Target, a pentapeptide repeat-containing protein from Streptomyces canus (possibly a single domain): MRYAPAEPRPVPDRLPGTRVPGHTECLAHLADPDRAAYLAGLRPGADIDHRFTPFTHALLDALLDALRDPATGHPRLGSAWFEAATFERDAGFESATFKGDAWFRAATFERVAWFESATFECADRLGPLVCVGRVNLSGAVFGAPVTLSIAARRLECRRTRWSSTAEVRLRYATVDFSHAVFE

Starting design, a 69-residue minibinder: FKEDDGDLEVKKIKDNHIVFKSKDHEMEVEVNLPKDVLKQLDKKPVSISPAFMKNDDGEEELWLEIKIK

This is the structural model for those sequences.
Amino acid sequence: MRYAPAEPRPVPDRLPGTRVPGHTECLAHLADPDRAAYLAGLRPGADIDHRFTPFTHALLDALLDALRDPATGHPRLGSAWFEAATFERDAGFESATFKGDAWFRAATFERVAWFESATFECADRLGPLVCVGRVNLSGAVFGAPVTLSIAARRLECRRTRWSSTAEVRLRYATVDFSHAVFE
Amino acid sequence: FKEDDGDLEVKKIKDNHIVFKSKDHEMEVEVNLPKDVLKQLDKKPVSISPAFMKNDDGEEELWLEIKIK
């Protein structure tokens, strides 16, 4: 559910996404050669800033592929700023390592936000985020004190590991903590 | 858990499920806390409380907050 259509009016243009350095457009609106050049320049562990960016499923996949750590085969990010970003269909962050901030404040997920087996090494805050469907954090590891704020129909926290203090803020959720470990 | 008028009610505790509901704010959260997890939490300072947070429009919304120290 993305909005209340009872009184429709023309939808204004979206807020502009954060501009890619050296360009006037965000990642989603770059010309194809400029996007390809940006992605080719990324290294595993890079900091990225794509706040307010509308991600298609394919665009997110391409970004995370550019950040793949060859040693693990999985994405490795430094600090990742996705404030107010939107994610079409499923958003696949499975097995990603976030070395720094994982800032999803005001981010919106259309269907499933897949964070299965992700590692949040230093993030102190995840959310507030909205997911129309399900947030899957099963197997995730939180290496530092963390505040999670999640509005979703379902939150899977099976087999999660919480290395320090945890603040979990929930709205409209069924939450499953089966086999979680609070160290 | 404390029951508070107009904020949060604990509706049932059955089969490792705890349901928190607020009629005034049309909000419901169900938390599955199996026995092995409850044993871990028994050894920690844990609180469960209402939290009012502002949304993108500046309006306050009721959230359930679980703190585990």

The site lay mainly along target residues T165 to E183. Binder strand 5 paired with the backbone of A166, V168 and L170, and strand 3 with that of A173, V175 and F177, while helix 1 rested against F182. Positions up to 69 belong to the binder unless marked otherwise, and higher ones to the target. All structures and binding outcomes were computed, and none was measured. Each round modified the baseline, the best design up to that point.

## Round 1: K44 and strand 5

K44Y, L62E, L64Y and I66F gave a large predicted loss. Loop residue K44 had lain against target F182 and hydrogen-bonded to the E183 backbone, while L62, L64 and I66 made backbone bonds to R171, L170 and V168. The variant could not be placed reliably. Aromatic rings at 64 and 66 may have crowded the paired strands, but no substitution was isolated.

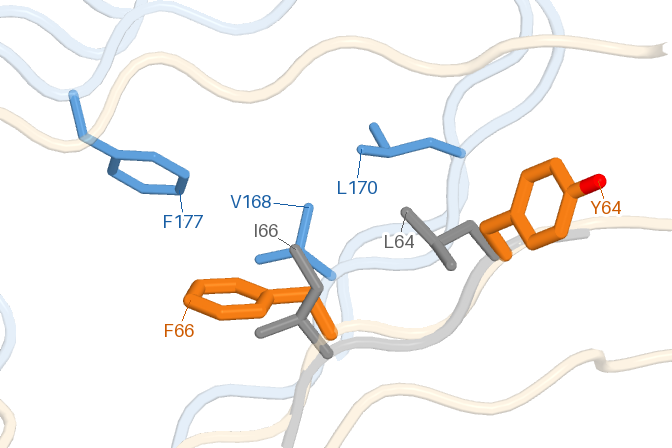
I66F and L64Y with target V168, L170 and F177, showing old side chains in gray, new ones in orange and target residues in blue. These views use one predicted model apiece and draw its polar contacts as dashes; the text goes by what most predictions agree on, which may be fewer bonds.

## Round 2: the approach to strand 3

M27N with E30S was computed to be strongly unfavorable. Loop residue M27 had packed against target Y172, which the shorter, polar asparagine only grazed. S30 kept the backbone bonds to A173 and V175 and replaced packing on T174 with a hydrogen bond. V31 gained V175, but V29 lost L170, M53 lost R169 and L62 lost its bond to R171, suggesting a wider loosening.

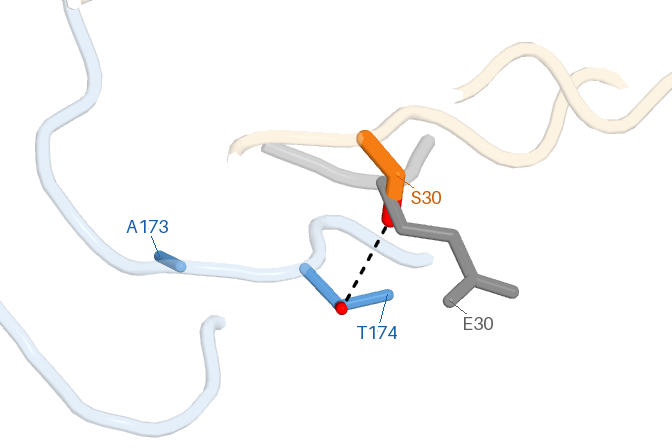
E30S with target A173 and T174.

## Round 3: positions 33 and 61

The modelled interaction got weaker with L33K and E61L. Loop residue L33 had covered target F177, whereas lysine merely brushed T174. On strand 5, L61 still lay against R171 but could not form glutamate's salt bridge. The binder shifted, with strand 3 bonding to Y172 and losing its bond to A173. Either the lost hydrophobic contact or the lost charge pair could have been responsible.

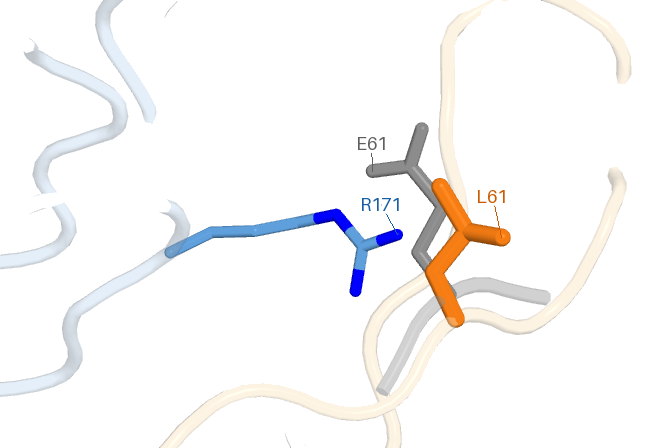
E61L with target R171.

## Round 4: charged positions

D36N, K44D, E61R and E65Y were expected to reduce affinity sharply. Helix residue D36 had hardly reached target H179, but K44 had engaged F182 and E183, and E61 and E65 had formed salt bridges with R171 and R169. No dependable pose emerged. Plausibly, R61 repelled R171 and D44 repelled E183.

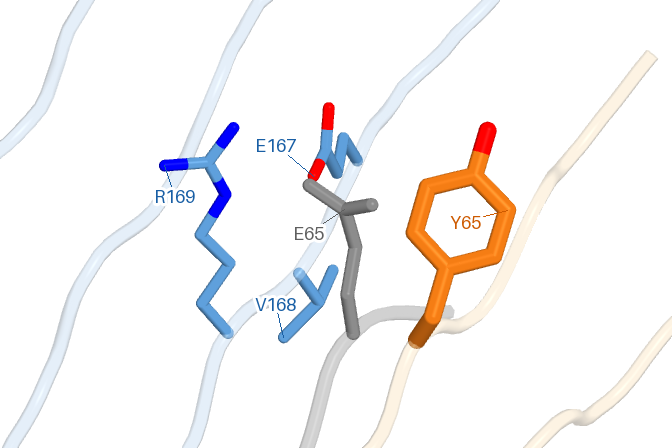
E65Y with target E167, V168 and R169.

## Round 5: strands 3 and 5

E30W, L62E, E65V and K67R produced a predicted gain and became the baseline. E65 had paired with target R169 but also sat near the like-charged E167. Valine, well suited to strands, packed against both without that repulsion. R67 added a salt bridge to E167, where lysine had only packed. W30 and E62 kept their predecessors' contacts, while V31 gained V175 and W63 lost A151.

Better charge matching around E167 was a reasonable explanation, though unproven. The result also showed that L62E, part of round 1, could be accommodated.

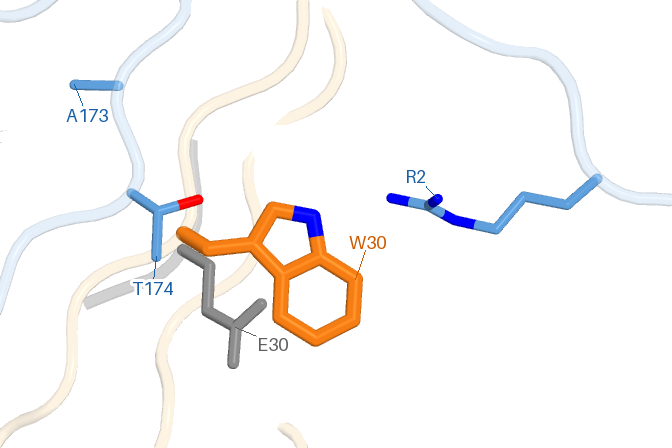
E30W with target R2, A173 and T174.

## Round 6: positions 29, 44, 61 and 69

For V29A, K44R, E61K and K69V, the predicted effect was negative. Strand residue V29 had packed against target L170 and R171, and the smaller alanine reached neither. K61 replaced the R171 salt bridge with a like-charge encounter. R44 bonded to the F182 and E183 backbone but stopped packing on F182, and terminal V69 settled against T165. These new contacts apparently did not offset the losses.

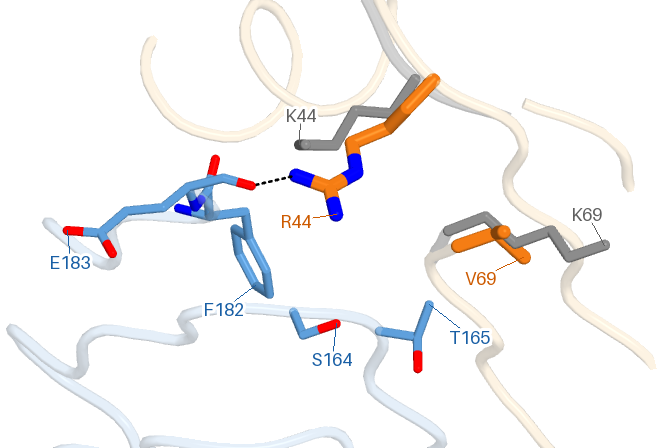
K44R and K69V with target S164, T165, F182 and E183.

## Round 7: positions 32, 56, 61 and 64

A large predicted loss followed N32Y, D56W, E61D and L64E. Y32 kept the strand pairing but exchanged a hydrogen bond to target D176 for packing. Loop residue D56 gave up a salt bridge with R105, as tryptophan lay on A106, V130 and A151. D61 retained the R171 bridge and E64 the L170 backbone bond. The lost polar contacts may have mattered, as may placing a charge near hydrophobic L170.

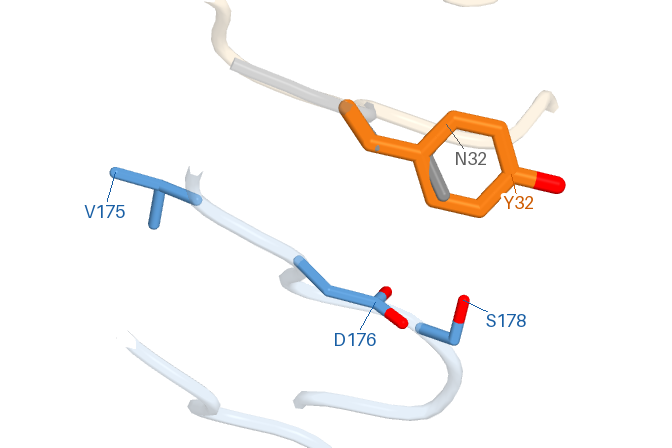
N32Y with target V175, D176 and S178.

## Round 8: positions 28 and 51

E28K and A51E were computed to be favorable, and both were carried forward. On strand 3, K28 made the same backbone bond to target Y172 as glutamate had. Position 51, on strand 4, had no consistent target contact before or after. The contacts did not explain the gain.

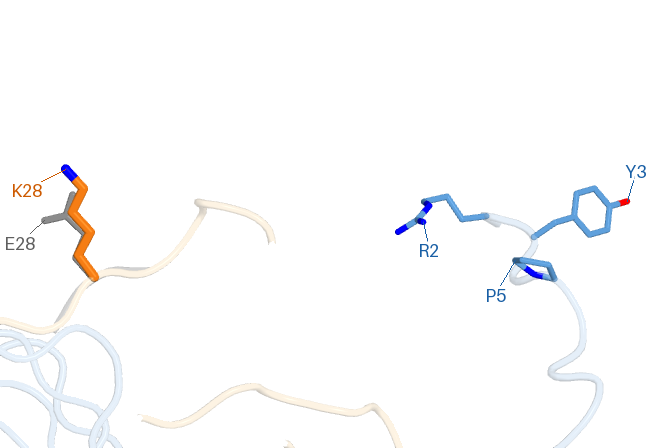
E28K with target R2, Y3 and P5.

## Round 9: positions 36 and 62

With D36E and E62L, the modelled interaction got much weaker. Position 36 still only skimmed target H179, and the restored L62 kept the backbone bond to R171. Farther away, M27 and K28 lost Y172 and V29 lost R171, although N32 and K69 gained packing. The start of strand 3 seemed to have loosened, for reasons the contacts at the substituted positions left unclear.

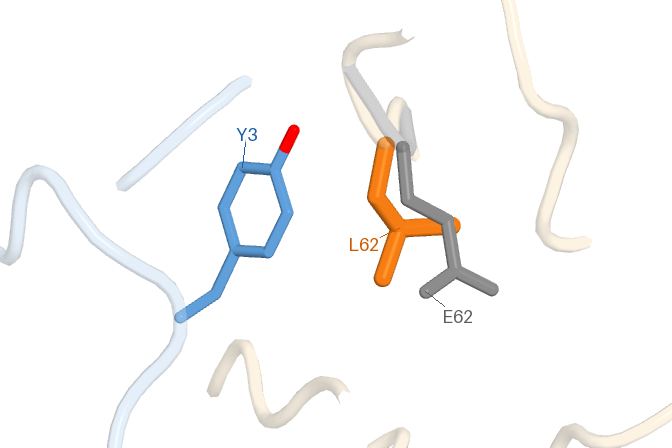
E62L with target Y3.

## Round 10: positions 29, 36, 61 and 64

The predicted effect of V29K, D36E, E61D and L64I was strongly negative. K29 abandoned valine's packing on target L170 and R171, and neighboring M27 and K28 lost their contacts too. E36, D61 and I64 preserved the previous interactions, while W30 and N32 gained packing around D176. Together with round 6, this suggested that position 29 needed a nonpolar side chain large enough to reach L170.

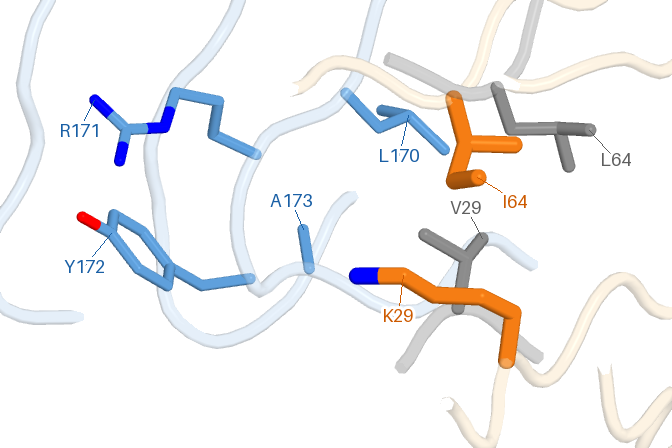
V29K and L64I with target L170, R171, Y172 and A173.

## Round 11: positions 28, 41, 61 and 68

K28R, L41F, E61K and I68S were computed to be highly unfavorable. K28 had bonded to the target Y172 backbone, and helix residue L41 and strand residue I68 had both packed against F182. The variant's placement was uncertain. Serine offered little surface for F182, phenylalanine may have crowded it, and K61 again removed the acidic partner of R171.

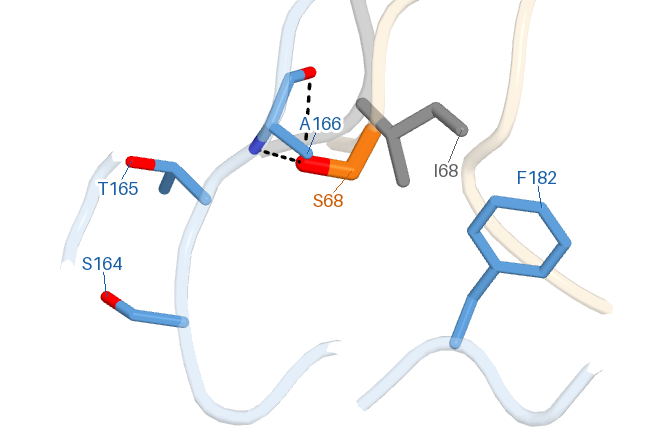
I68S with target S164, T165, A166 and F182.

## Round 12: positions 30 and 53

W30S and M53E were expected to reduce affinity. S30 kept the backbone bonds and still touched target T174, though with a far smaller side chain. On strand 4, M53's packing against R169 became a salt bridge. E51 also bridged to R169, which now lay near the like-charged R67. Added salt bridges thus did not ensure a predicted gain, perhaps because nonpolar coverage fell.

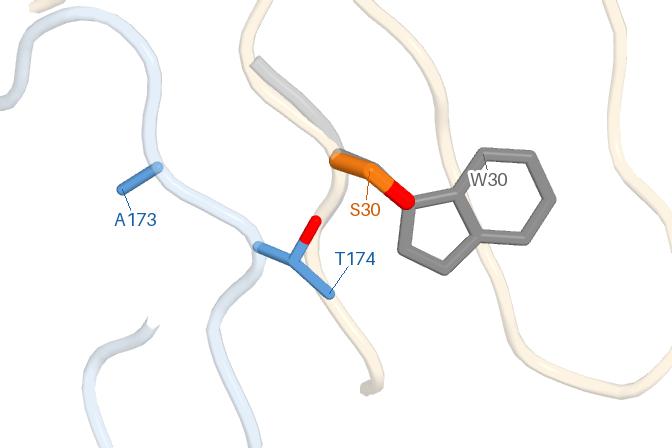
W30S with target A173 and T174.

## Round 13: positions 26 and 40

E26F with Q40M brought a predicted loss. Loop position 26 remained at the fringe of target Y172. In the helix, Q40 had hydrogen-bonded to the A180 and F182 backbone, which methionine's side chain could not do. M40 packed against V181 and F182 instead, and V37 lost F182. The amide may have been holding the helix in position.

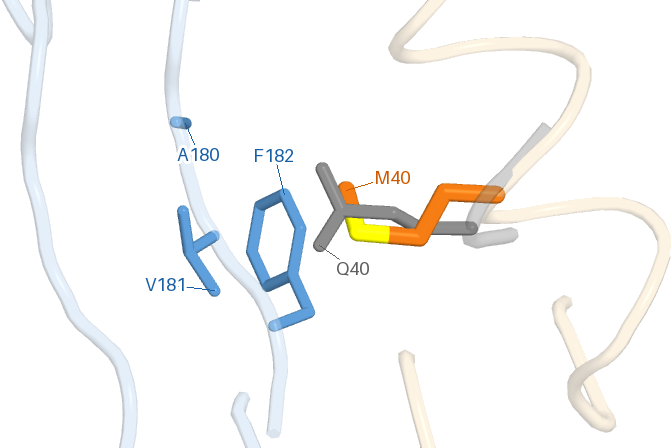
Q40M with target A180, V181 and F182.

## Round 14: positions 31, 33, 62 and 68

The modelled interaction weakened greatly with V31Y, L33I, E62W and I68W. V31 had packed against target V175 and F177, L33 against F177 and I68 against F182, while E62 bonded through its backbone to R171. No trustworthy pose was obtained, so overfilling by the large rings remained only a possible cause.

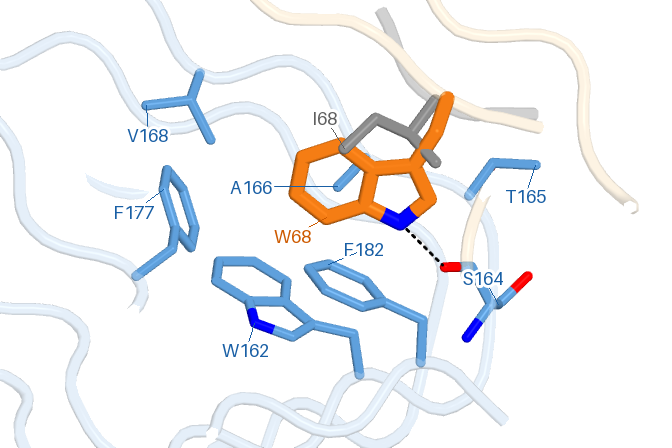
I68W with target W162, S164, T165, A166, V168, F177 and F182.

## Round 15: positions 27, 33, 66 and 68

M27I, L33Y, I66Y and I68V led to a large predicted loss. M27 had lain against target R171 and Y172, L33 against F177 and I68 against F182, with I66 paired to V168. The new complex was too uncertain to interpret. As in round 1, an aromatic residue at 66 accompanied the loss, hinting at limited room.

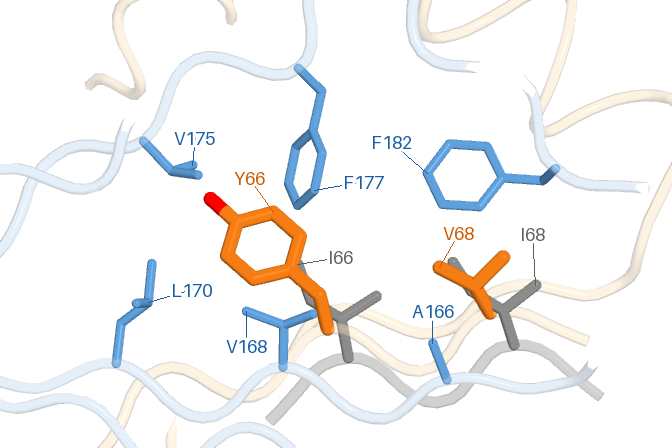
I66Y and I68V with target A166, V168, L170, V175, F177 and F182.

## Round 16: strand 3 to helix 1

V31F, L33E, Q40M and L41I were expected to lower affinity substantially. V31 and L33 had covered target F177, while Q40 and L41 had held the F182 region. The variant lacked a reliable pose. A bulky ring and a charge beside F177, along with removal of the Q40 amide, were all plausible causes.

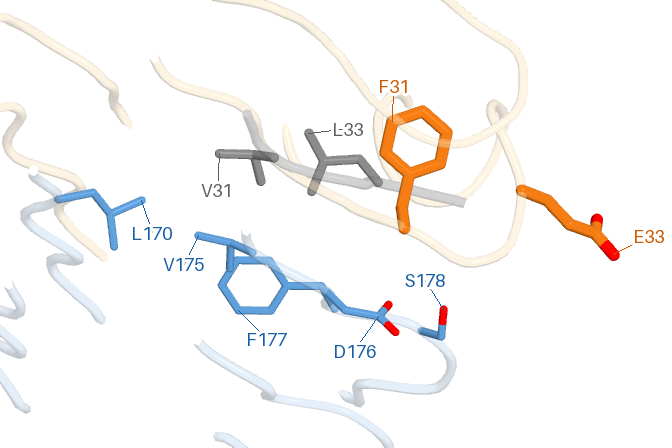
V31F and L33E, with the variant laid onto the baseline pose, beside target L170, V175, D176, F177 and S178.

## What the predictions favored

The best design came from round 8 and combined E28K, E30W, A51E, L62E, E65V and K67R. It had a confidently modelled interface and stronger predicted binding than the start.

Final sequence: FKEDDGDLEVKKIKDNHIVFKSKDHEMKVWVNLPKDVLKQLDKKPVSISPEFMKNDDGEEEEWLVIRIK

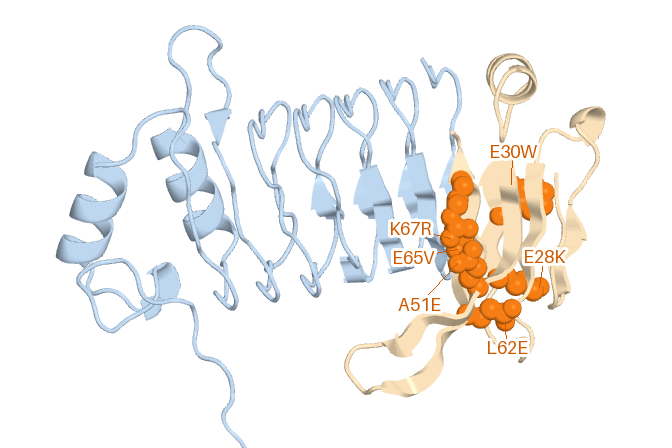
The whole final complex, with the target pale blue, the binder pale orange and side chains that differ from the start as orange spheres.

Since substitutions always came in groups, preferences at single positions remained inferences. The predictions favored backbone pairing through binder strands 3 and 5, supported by aliphatic side chains: M27 against target Y172, V29 against L170, V31 and L33 against F177, and V37, L41 and I68 against F182. W63, never varied, covered S149, I150 and R169 to R171.

Among polar contacts, they favored acids at 56 and 61 facing target R105 and R171, arginine at 67 beside an uncharged 65 facing E167, and hydrogen-bonding amides at 32 and 40. K28, W30, E51 and E62 belonged to the preferred combination without a clear contact explanation. The patterns to avoid were a positive charge at 61, small or charged residues in place of the aliphatic contacts, and aromatic rings at 31, 64, 66 or 68.